The target is an Rrf2 family transcriptional regulator from Actinomycetota. The site spans helices, short strands and the loops between them, and the binder is a 122-residue nanobody. Every structure and outcome here comes from computational prediction, not measurement.

Target sequence: MKTVLNISEAYSLALHAAAMVASHGKAGPVTAHRIATRLGVSEAHLSKVLQRLTKSGILTSSRGPGGGFSLGMPAASITLLDIYESVEGPLKLGRCLIGTHICGGKSCVFDDLIDKVNGQFKDYLQHTTVEMVKDTLGGDGGNDQKDNRDR

Starting nanobody: QVQLQESGGGLVQAGGSLRLSCAASGTIVSDVTMGWYRQAPGKEREFVATINPSGRTFYADSVKGRFTISRDNAKNTVYLQMNSLKPEDTAVYYCAVLLIDEDDDAIGEWYWGQGTQVTVSS

This is the structural model for those sequences.
């Protein structure tokens, strides 16, 4: 099944990497190897994403034993939009779901819907922080301790 | 090679304002992430604010709405405007630059200046 909103692989990797680093914050830095293993990608594939997150100040990192990636600022200070823009540049939302301007750009059958969906998407990214999602995105389903059953 | 020179600290009454400056050399402030951290006696150094190359700014929750980070590219200088100061803001404030490794752009570590004392009296 295909969603209406397409999220790039680079952005998906960036979200999960940041969340994983945030979730492990007090346990120390997280190596590129451990992130790549968790996400099922090569370190080379992940490398460009980590470079962009570091350059923007979202991550910091060091070499050597005990090195790896840490957050460059508190998880509560990083929005999902910040992560997007560090990897993709400024968020630009398309006005046509078809991907071409068949209707000439003057009016579209989806006019109001596109604007509402784009607004909701941007609003969510602007108001959701890494702190809010770190355990959901950064957690391991096999090690999830959040499921406390009461009856 | 990279040098950071902080100024603008001092003693101020609660509710007052200060403007910290950080003049940089050996780097261009618009090409790197720059920021401010602070350390109160007996506490760990904590994040205050950063500005990245795209001009995006980030703030700790404790200072949001009161502090503003900015830069002047012509003077190669980063500022921290601190308004509505509280005794809890008393700390040594460090200018910081994120130094990206020459060989691996994924490696980046903070380099700090010598710091400037800010004291907020009640």
């Amino acid at each position: 099944m295909k969603t209406v909103l397409n999220i790039s692989e680079a952005y998906s990797l960036a979200l999960h990497a940041a969340a994983m680093v945030a979730s492990h914050g007090k346990a120390g830095p997280v190596t590129a190897h451990r992130i790549a293993t968790r996400l099922g990608v090569s370190e080379a594939h992940l490398s460009k994403v980590l470079q962009r997150l570091t350059k923007s100040g979202i991550l910091t990192s060091s070499r050597g034993p005990g090195g790896g990636f840490s957050l460059g600022m508190p998880a509560a200070s990083i929005t999902l939009l910040d992560i997007y823009e560090s990897v993709e540049g400024p968020l630009k939302l398309g006005r046509c779901l078809i991907g071409t301007h068949i209707c000439g750009g003057k009016s579209c059958v989806f006019d109001d819907l596109i604007d509402k969906v784009n607004g909701q998407f941007k609003d969510y990214l602007q108001h959701t922080t890494v702190e809010m999602v770190k355990d959901t995105l950064g957690g391991d389903g096999g090690n999830d301790q959040k499921d406390n059953r009461d009856r | 090679q990279v040098q950071l020179q902080e100024s603008g600290g001092g003693l101020v009454q609660a509710g007052g304002s200060l403007r910290l400056s950080c003049a940089a050399s050996g780097t261009i402030v618009s090409d790197v992430t720059m920021g401010w951290y602070r350390q109160a006696p007996g506490k760990e150094r904590e994040f205050v604010a950063t500005i990245n190359p795209s001009g995006r700014t980030f703030y700790a929750d404790s200072v949001k709405g009161r502090f503003t980070i900015s830069r002047d590219n012509a003077k190669n200088t980063v500022y921290l405007q601190m308004n509505s100061l509280k005794p809890e803001d008393t700390a040594v404030y460090y200018c910081a630059v994120l130094l990206i490794d020459e060989d691996d752009d994924a490696i980046g570590e903070w380099y700090w200046g010598q710091g400037t004392q800010v004291t907020v009296s009640s």

Residues are numbered sequentially along each chain, not by an antibody scheme. Each step makes one or two swaps in the running best, which at first is the starting nanobody.

We begin with T33Y in CDR1 and G108D in CDR3. T33 hydrogen-bonds to the backbone of target K55 and rests on target G57, while G108 bonds backbone to backbone with target S61. Versus the running best, the variant is predicted to bind far more weakly, and we drop it. It has no reliable pose. Both swaps add bulk near the target's backbone, so either could cause crowding.

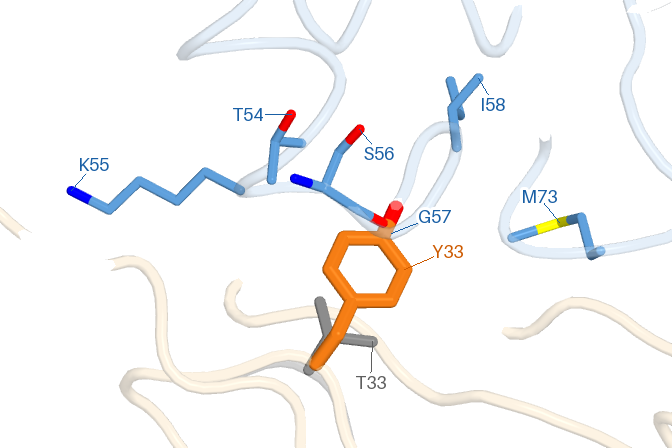
T33Y laid onto the earlier design's pose, with the old side chain gray, the new one orange, and target residues including K55, S56 and G57 blue. Throughout, dashed lines are the polar contacts of just the one model drawn; some don't hold up in repeat predictions, and the text doesn't count them.

Next come D101T and D104S in CDR3. D101 forms a salt bridge with target R63, and D104 grazes target Q51 and R63. If we introduce both, we see much looser predicted binding, so neither stays. The complex cannot be modelled with confidence. Losing negative charge near the arginine is a plausible cause, though we cannot separate the swaps.

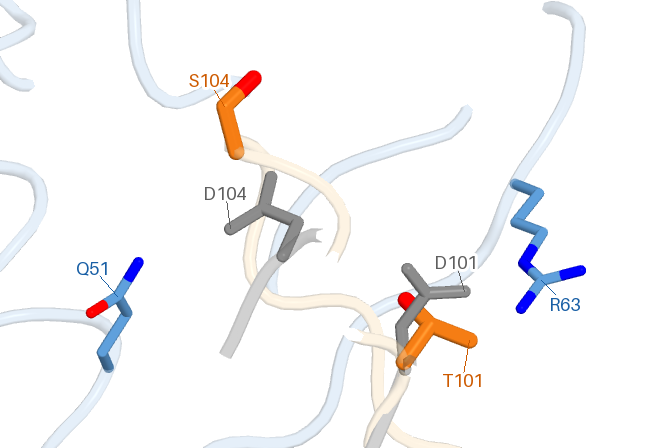
D101T and D104S beside target Q51 and R63.

D104Y alone replaces that aspartate at the fringe of target Q51 and R63 with an aromatic ring. All told, the variant is expected to bind far more weakly, and it is set aside. No dependable pose emerges. The aspartate's faint contacts don't explain so large a loss; its charge or its influence on loop shape may matter.

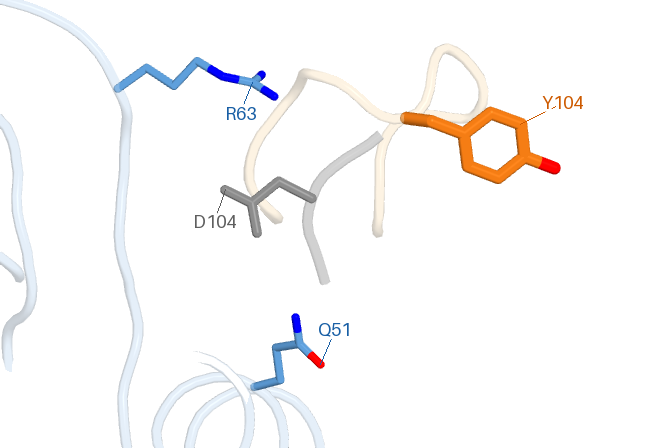
D104Y laid onto the earlier design's pose, near target Q51 and R63.

G108N puts a side chain on the glycine whose backbone pairs with target S61. The swap sharply reduces predicted affinity, so glycine stays. The nanobody's placement becomes uncertain. Glycine fits tight spaces and adopts backbone angles that other residues resist, and this pairing may rely on either ability.

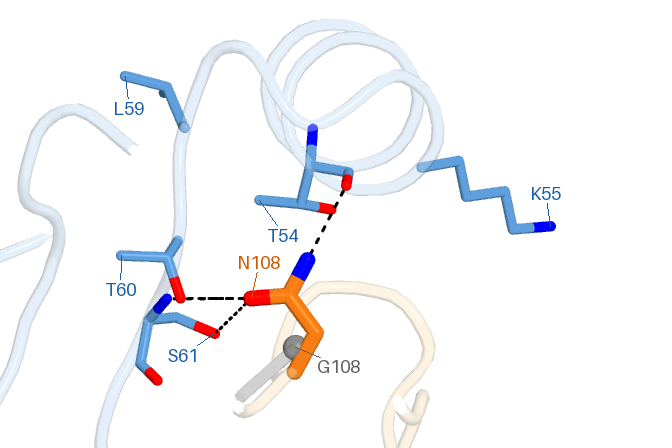
G108N with target T54, T60 and S61.

Further along CDR3 we try E109Q and W110S. E109 lies against target S62, and W110 against target T60. In the prediction, this pair falls far short of the running best and is discarded. There is no trustworthy pose to inspect. Losing the broad tryptophan ring could weaken packing on the target's strand, but the lost charge might also contribute.

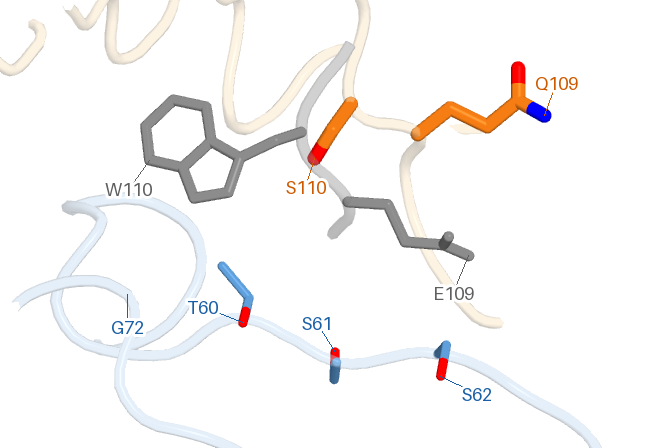
E109Q and W110S laid onto the earlier design's pose, by target T60, S61, S62 and G72.

The next step combines I100S and D105Q in CDR3, where I100 leans on target T54 and D105 on target Q51, both in a helix. Compared with the running best, the variant is computed to bind much more weakly, and we leave it behind. Its pose is unresolved. Serine offers little of isoleucine's hydrophobic surface, which may be part of the reason.

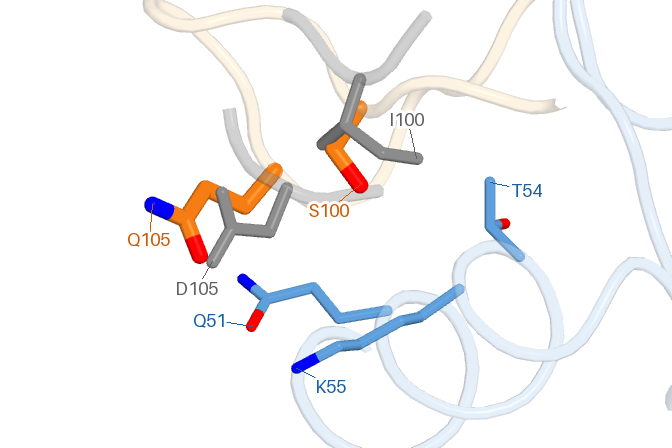
I100S and D105Q with target Q51, T54 and K55.

Now we pair P53A in CDR2 with D105V. P53 only brushes target K55, and D105 sits against target Q51. With these swaps in place, modelled binding is far looser, so the running best is unchanged. No convincing complex forms in the model. Removing a proline and adding a branched valine could each alter a loop's shape, but the contacts don't settle it.

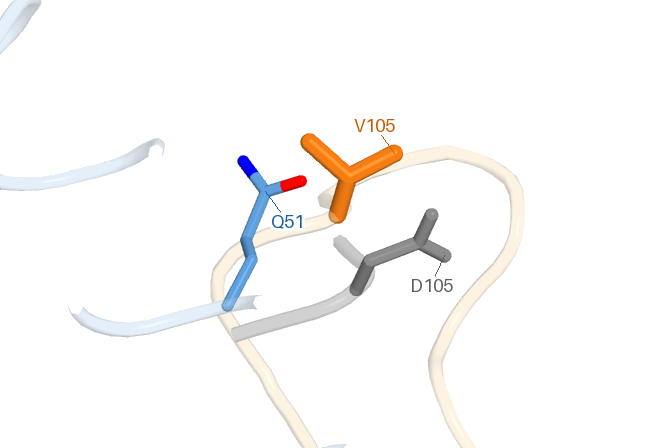
D105V next to target Q51.

I100F and D101N enlarge the side chain on target T54 and neutralize the salt-bridge partner of target R63. Overall, this variant is predicted to bind much more weakly, and it is dropped. It too lacks a reliable pose. Both variants that remove D101 fare badly, which suggests the salt bridge matters, though each carries a second swap.

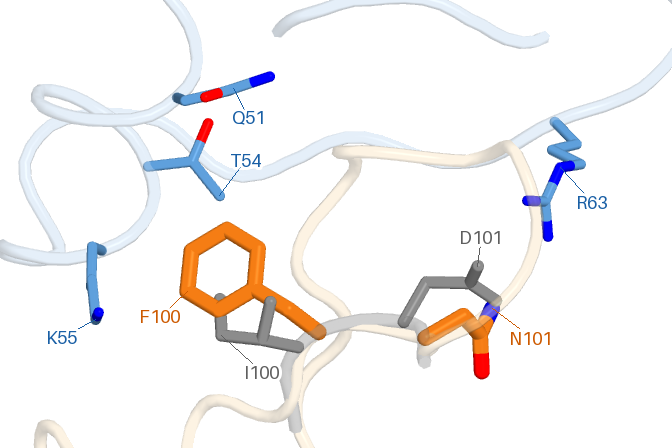
I100F and D101N laid onto the earlier design's pose, with target Q51, T54, K55 and R63.

P53D comes next, together with L98M in CDR3. P53 has only a glancing contact with target K55, and L98 skims target T54, G57, L59 and T60. The pair enhances predicted affinity and becomes the running best.

D53 now lies against target K55 and forms a salt bridge with it, while M98 settles onto target T60. Elsewhere, the binder's T33 gains contact with target S56, and its W110 hydrogen-bonds to the backbone of target G72. Both the charge pairing and methionine's flexible reach could help, so neither gets sole credit.

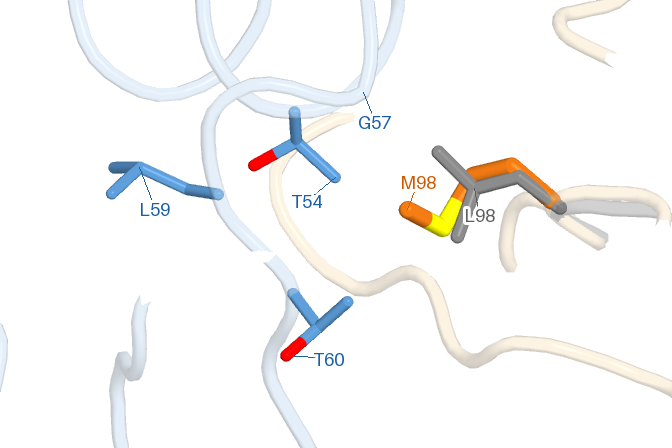
L98M among target T54, G57, L59 and T60.

On that background, D105P replaces the aspartate resting on target Q51. The variant outperforms the running best in the prediction and takes its place. P105 touches the same glutamine, so the contacts don't explain the gain. Proline may hold CDR3 in a suitable shape, as glutamine and valine perhaps could not, although those were tried only alongside other swaps.

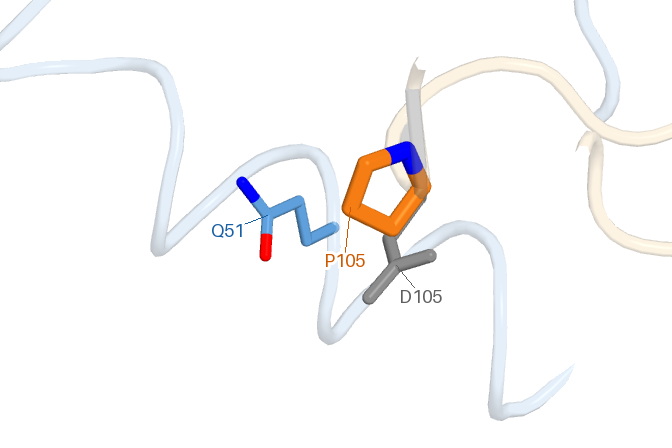
D105P next to target Q51.

A106L enlarges a CDR3 residue that touches target Q51 and F69 and hydrogen-bonds through its backbone to target T54 and S61. Side by side, the variant and the running best are predicted to bind about the same, so alanine stays. Leucine additionally reaches target S47 and L50 but loses the bond to T54, and these changes may cancel.

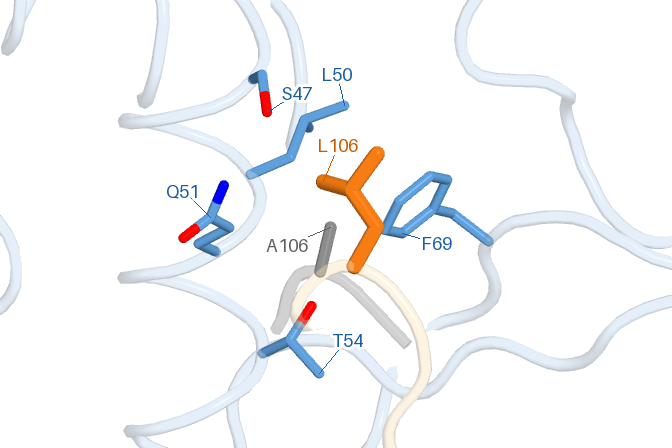
A106L with target S47, L50, Q51, T54 and F69.

Next door, I107T changes a side chain lying along target S61, S62 and R63. If we make this swap, we see looser computed binding, and we keep isoleucine. Threonine retains only the contact with S62, probably because it is too small to cover this stretch of the target.

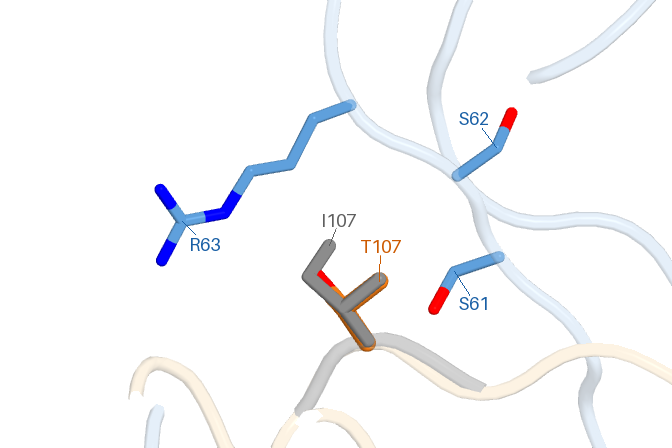
I107T along target S61, S62 and R63.

In CDR2, F58W enlarges a ring nestled against target I58, M73 and D82. All told, the variant is expected to bind more weakly and is not kept. Tryptophan still touches M73 and D82, even hydrogen-bonding to the latter, but loses I58. The hydrophobic fit seems to be worth more here than the added polar bond.

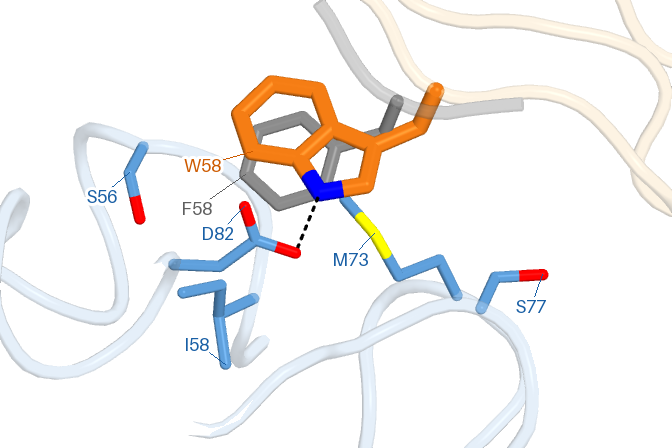
F58W with target I58, M73 and D82.

Also in CDR2, R56Q removes an arginine that forms salt bridges with target D82 and E85. The swap raises predicted affinity, and we carry it forward. Glutamine hydrogen-bonds to the backbone of target D82 and rests on target S86. The binder's T33 also picks up target G57, and its N52 bonds to the backbone of target S56. Exposed salt bridges often contribute little because water competes for the charges, and the shorter side chain may let neighboring residues seat better.

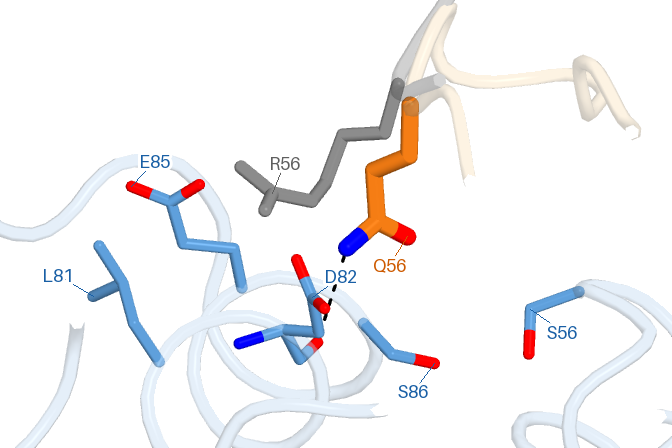
R56Q near target D82, E85 and S86.

T33L replaces the CDR1 threonine that now hydrogen-bonds to the backbone of target K55 and S56 and presses against target S56 and G57. By prediction it greatly underperforms the running best, so threonine stays. Leucine keeps that packing but has no hydroxyl for the bonds. The binder's F47, I100 and I107 also lose contact with target S77, T54 and S61, respectively. A small polar residue appears to seat the wider interface, which fits the earlier result with bulky tyrosine.

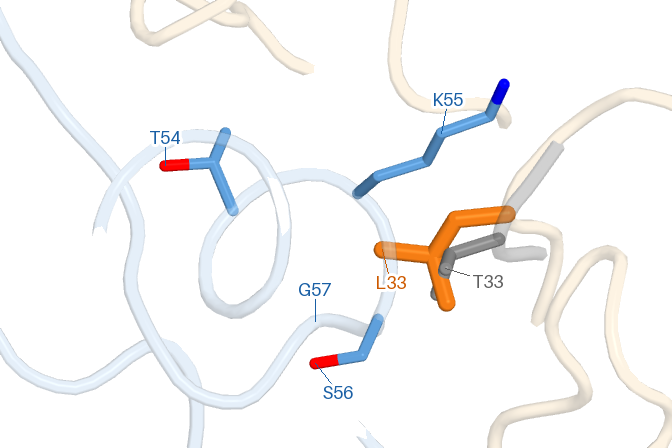
T33L with target T54, K55, S56 and G57.

The next step joins F58M and M98V. F58 sits against target I58, M73 and D82, and M98 against target T60. Relative to the running best, the variant binds more weakly in the model, and both swaps are dropped.

M58 keeps the ring's partners, whereas V98 loses T60 and only grazes target T54, K55 and G57. The binder's I100 and W110 gain contacts, but its T33 and N52 lose their bonds to target S56. Valine may be too short, though methionine could also fit less snugly than the ring.

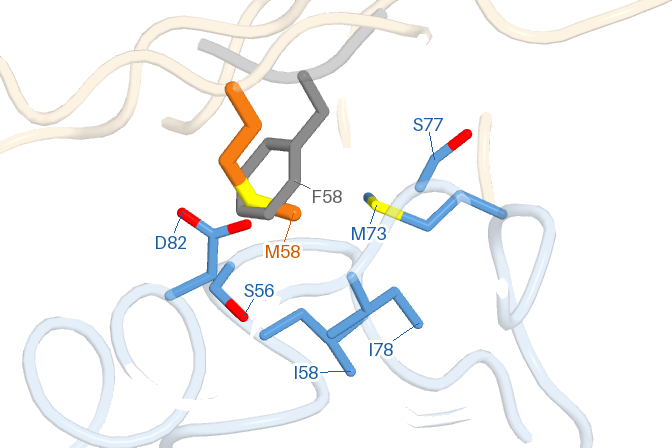
F58M with target I58, M73 and D82.

I107R puts a long, charged side chain where isoleucine covers target S61, S62 and R63. With this swap, predicted binding holds about steady, and the running best stands. Arginine touches S61 and hydrogen-bonds to the backbone of S62, and the binder's W110 gains packing against target G72. Its A106 and E109 give up contacts, however, which may offset those gains.

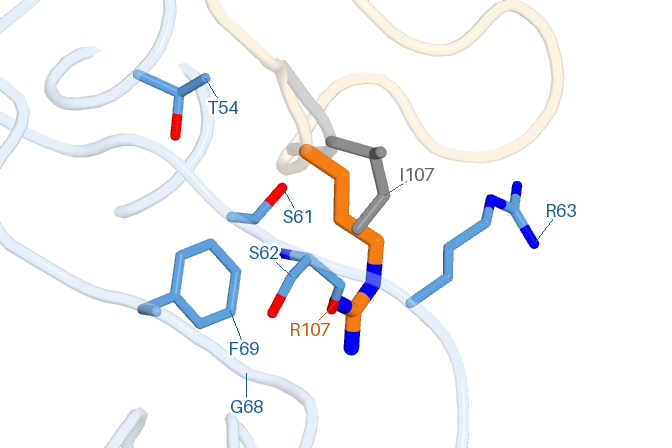
I107R near target S61, S62, R63 and F69.

G108P replaces the glycine whose backbone now hydrogen-bonds to target T60 and S61. The swap reduces predicted affinity and is not kept. Proline lies against target T54, T60 and S61 without those bonds. Contacts shift elsewhere too: binder S54 gains a hydrogen bond to target R52, while binder Y37 loses its bond to target G72. Proline has no backbone NH to donate, and together with the asparagine result, this suggests the pairing works best with no side chain at all.

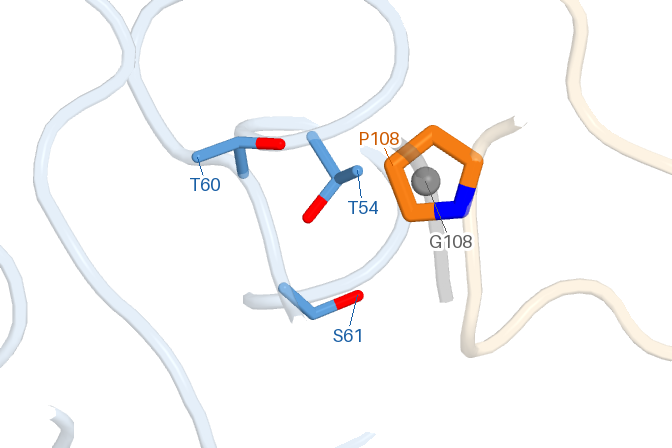
G108P with target T54, T60 and S61.

The best design overall comes from the R56Q step and carries P53D, R56Q, L98M and D105P. It is predicted to bind far better than the starting nanobody, with a confidently modelled interface.

Final nanobody: QVQLQESGGGLVQAGGSLRLSCAASGTIVSDVTMGWYRQAPGKEREFVATINDSGQTFYADSVKGRFTISRDNAKNTVYLQMNSLKPEDTAVYYCAVMLIDEDDPAIGEWYWGQGTQVTVSS

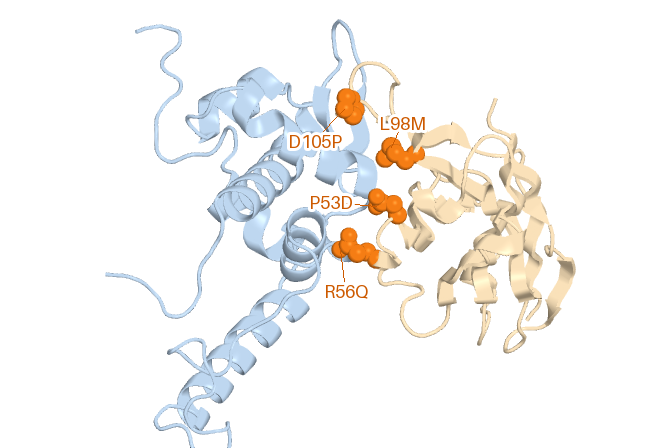
The whole final complex, with the target pale blue, the binder pale orange and the side chains that differ from the start as orange spheres.

So what does this target want from a binder? The predictions favor small residues where the nanobody meets the target's backbone: threonine at 33 to bond with target K55 and S56, and glycine at 108 to pair with target S61. They also favor aspartates near the target's positive charges, with D53 at target K55 and D101 and D104 near target R63, although only D104 is tested alone. Opposite charges are not always preferred, since neutral glutamine at binder position 56 beats arginine beside target D82 and E85.

For packing, the favored design has phenylalanine at 58 against target I58 and M73, proline at 105 by target Q51, and isoleucine at 107, where arginine does about as well. Position 106 accepts alanine or leucine. The binder's M98, I100, E109 and W110 look worth keeping, on evidence from paired swaps only, and its Y37, F47, N52 and Y59 make contacts that no swap tests directly. The predictions argue against bulk at 33, a side chain at 108, tyrosine at 104, tryptophan at 58, threonine at 107, and stripping negative charge from around target R63.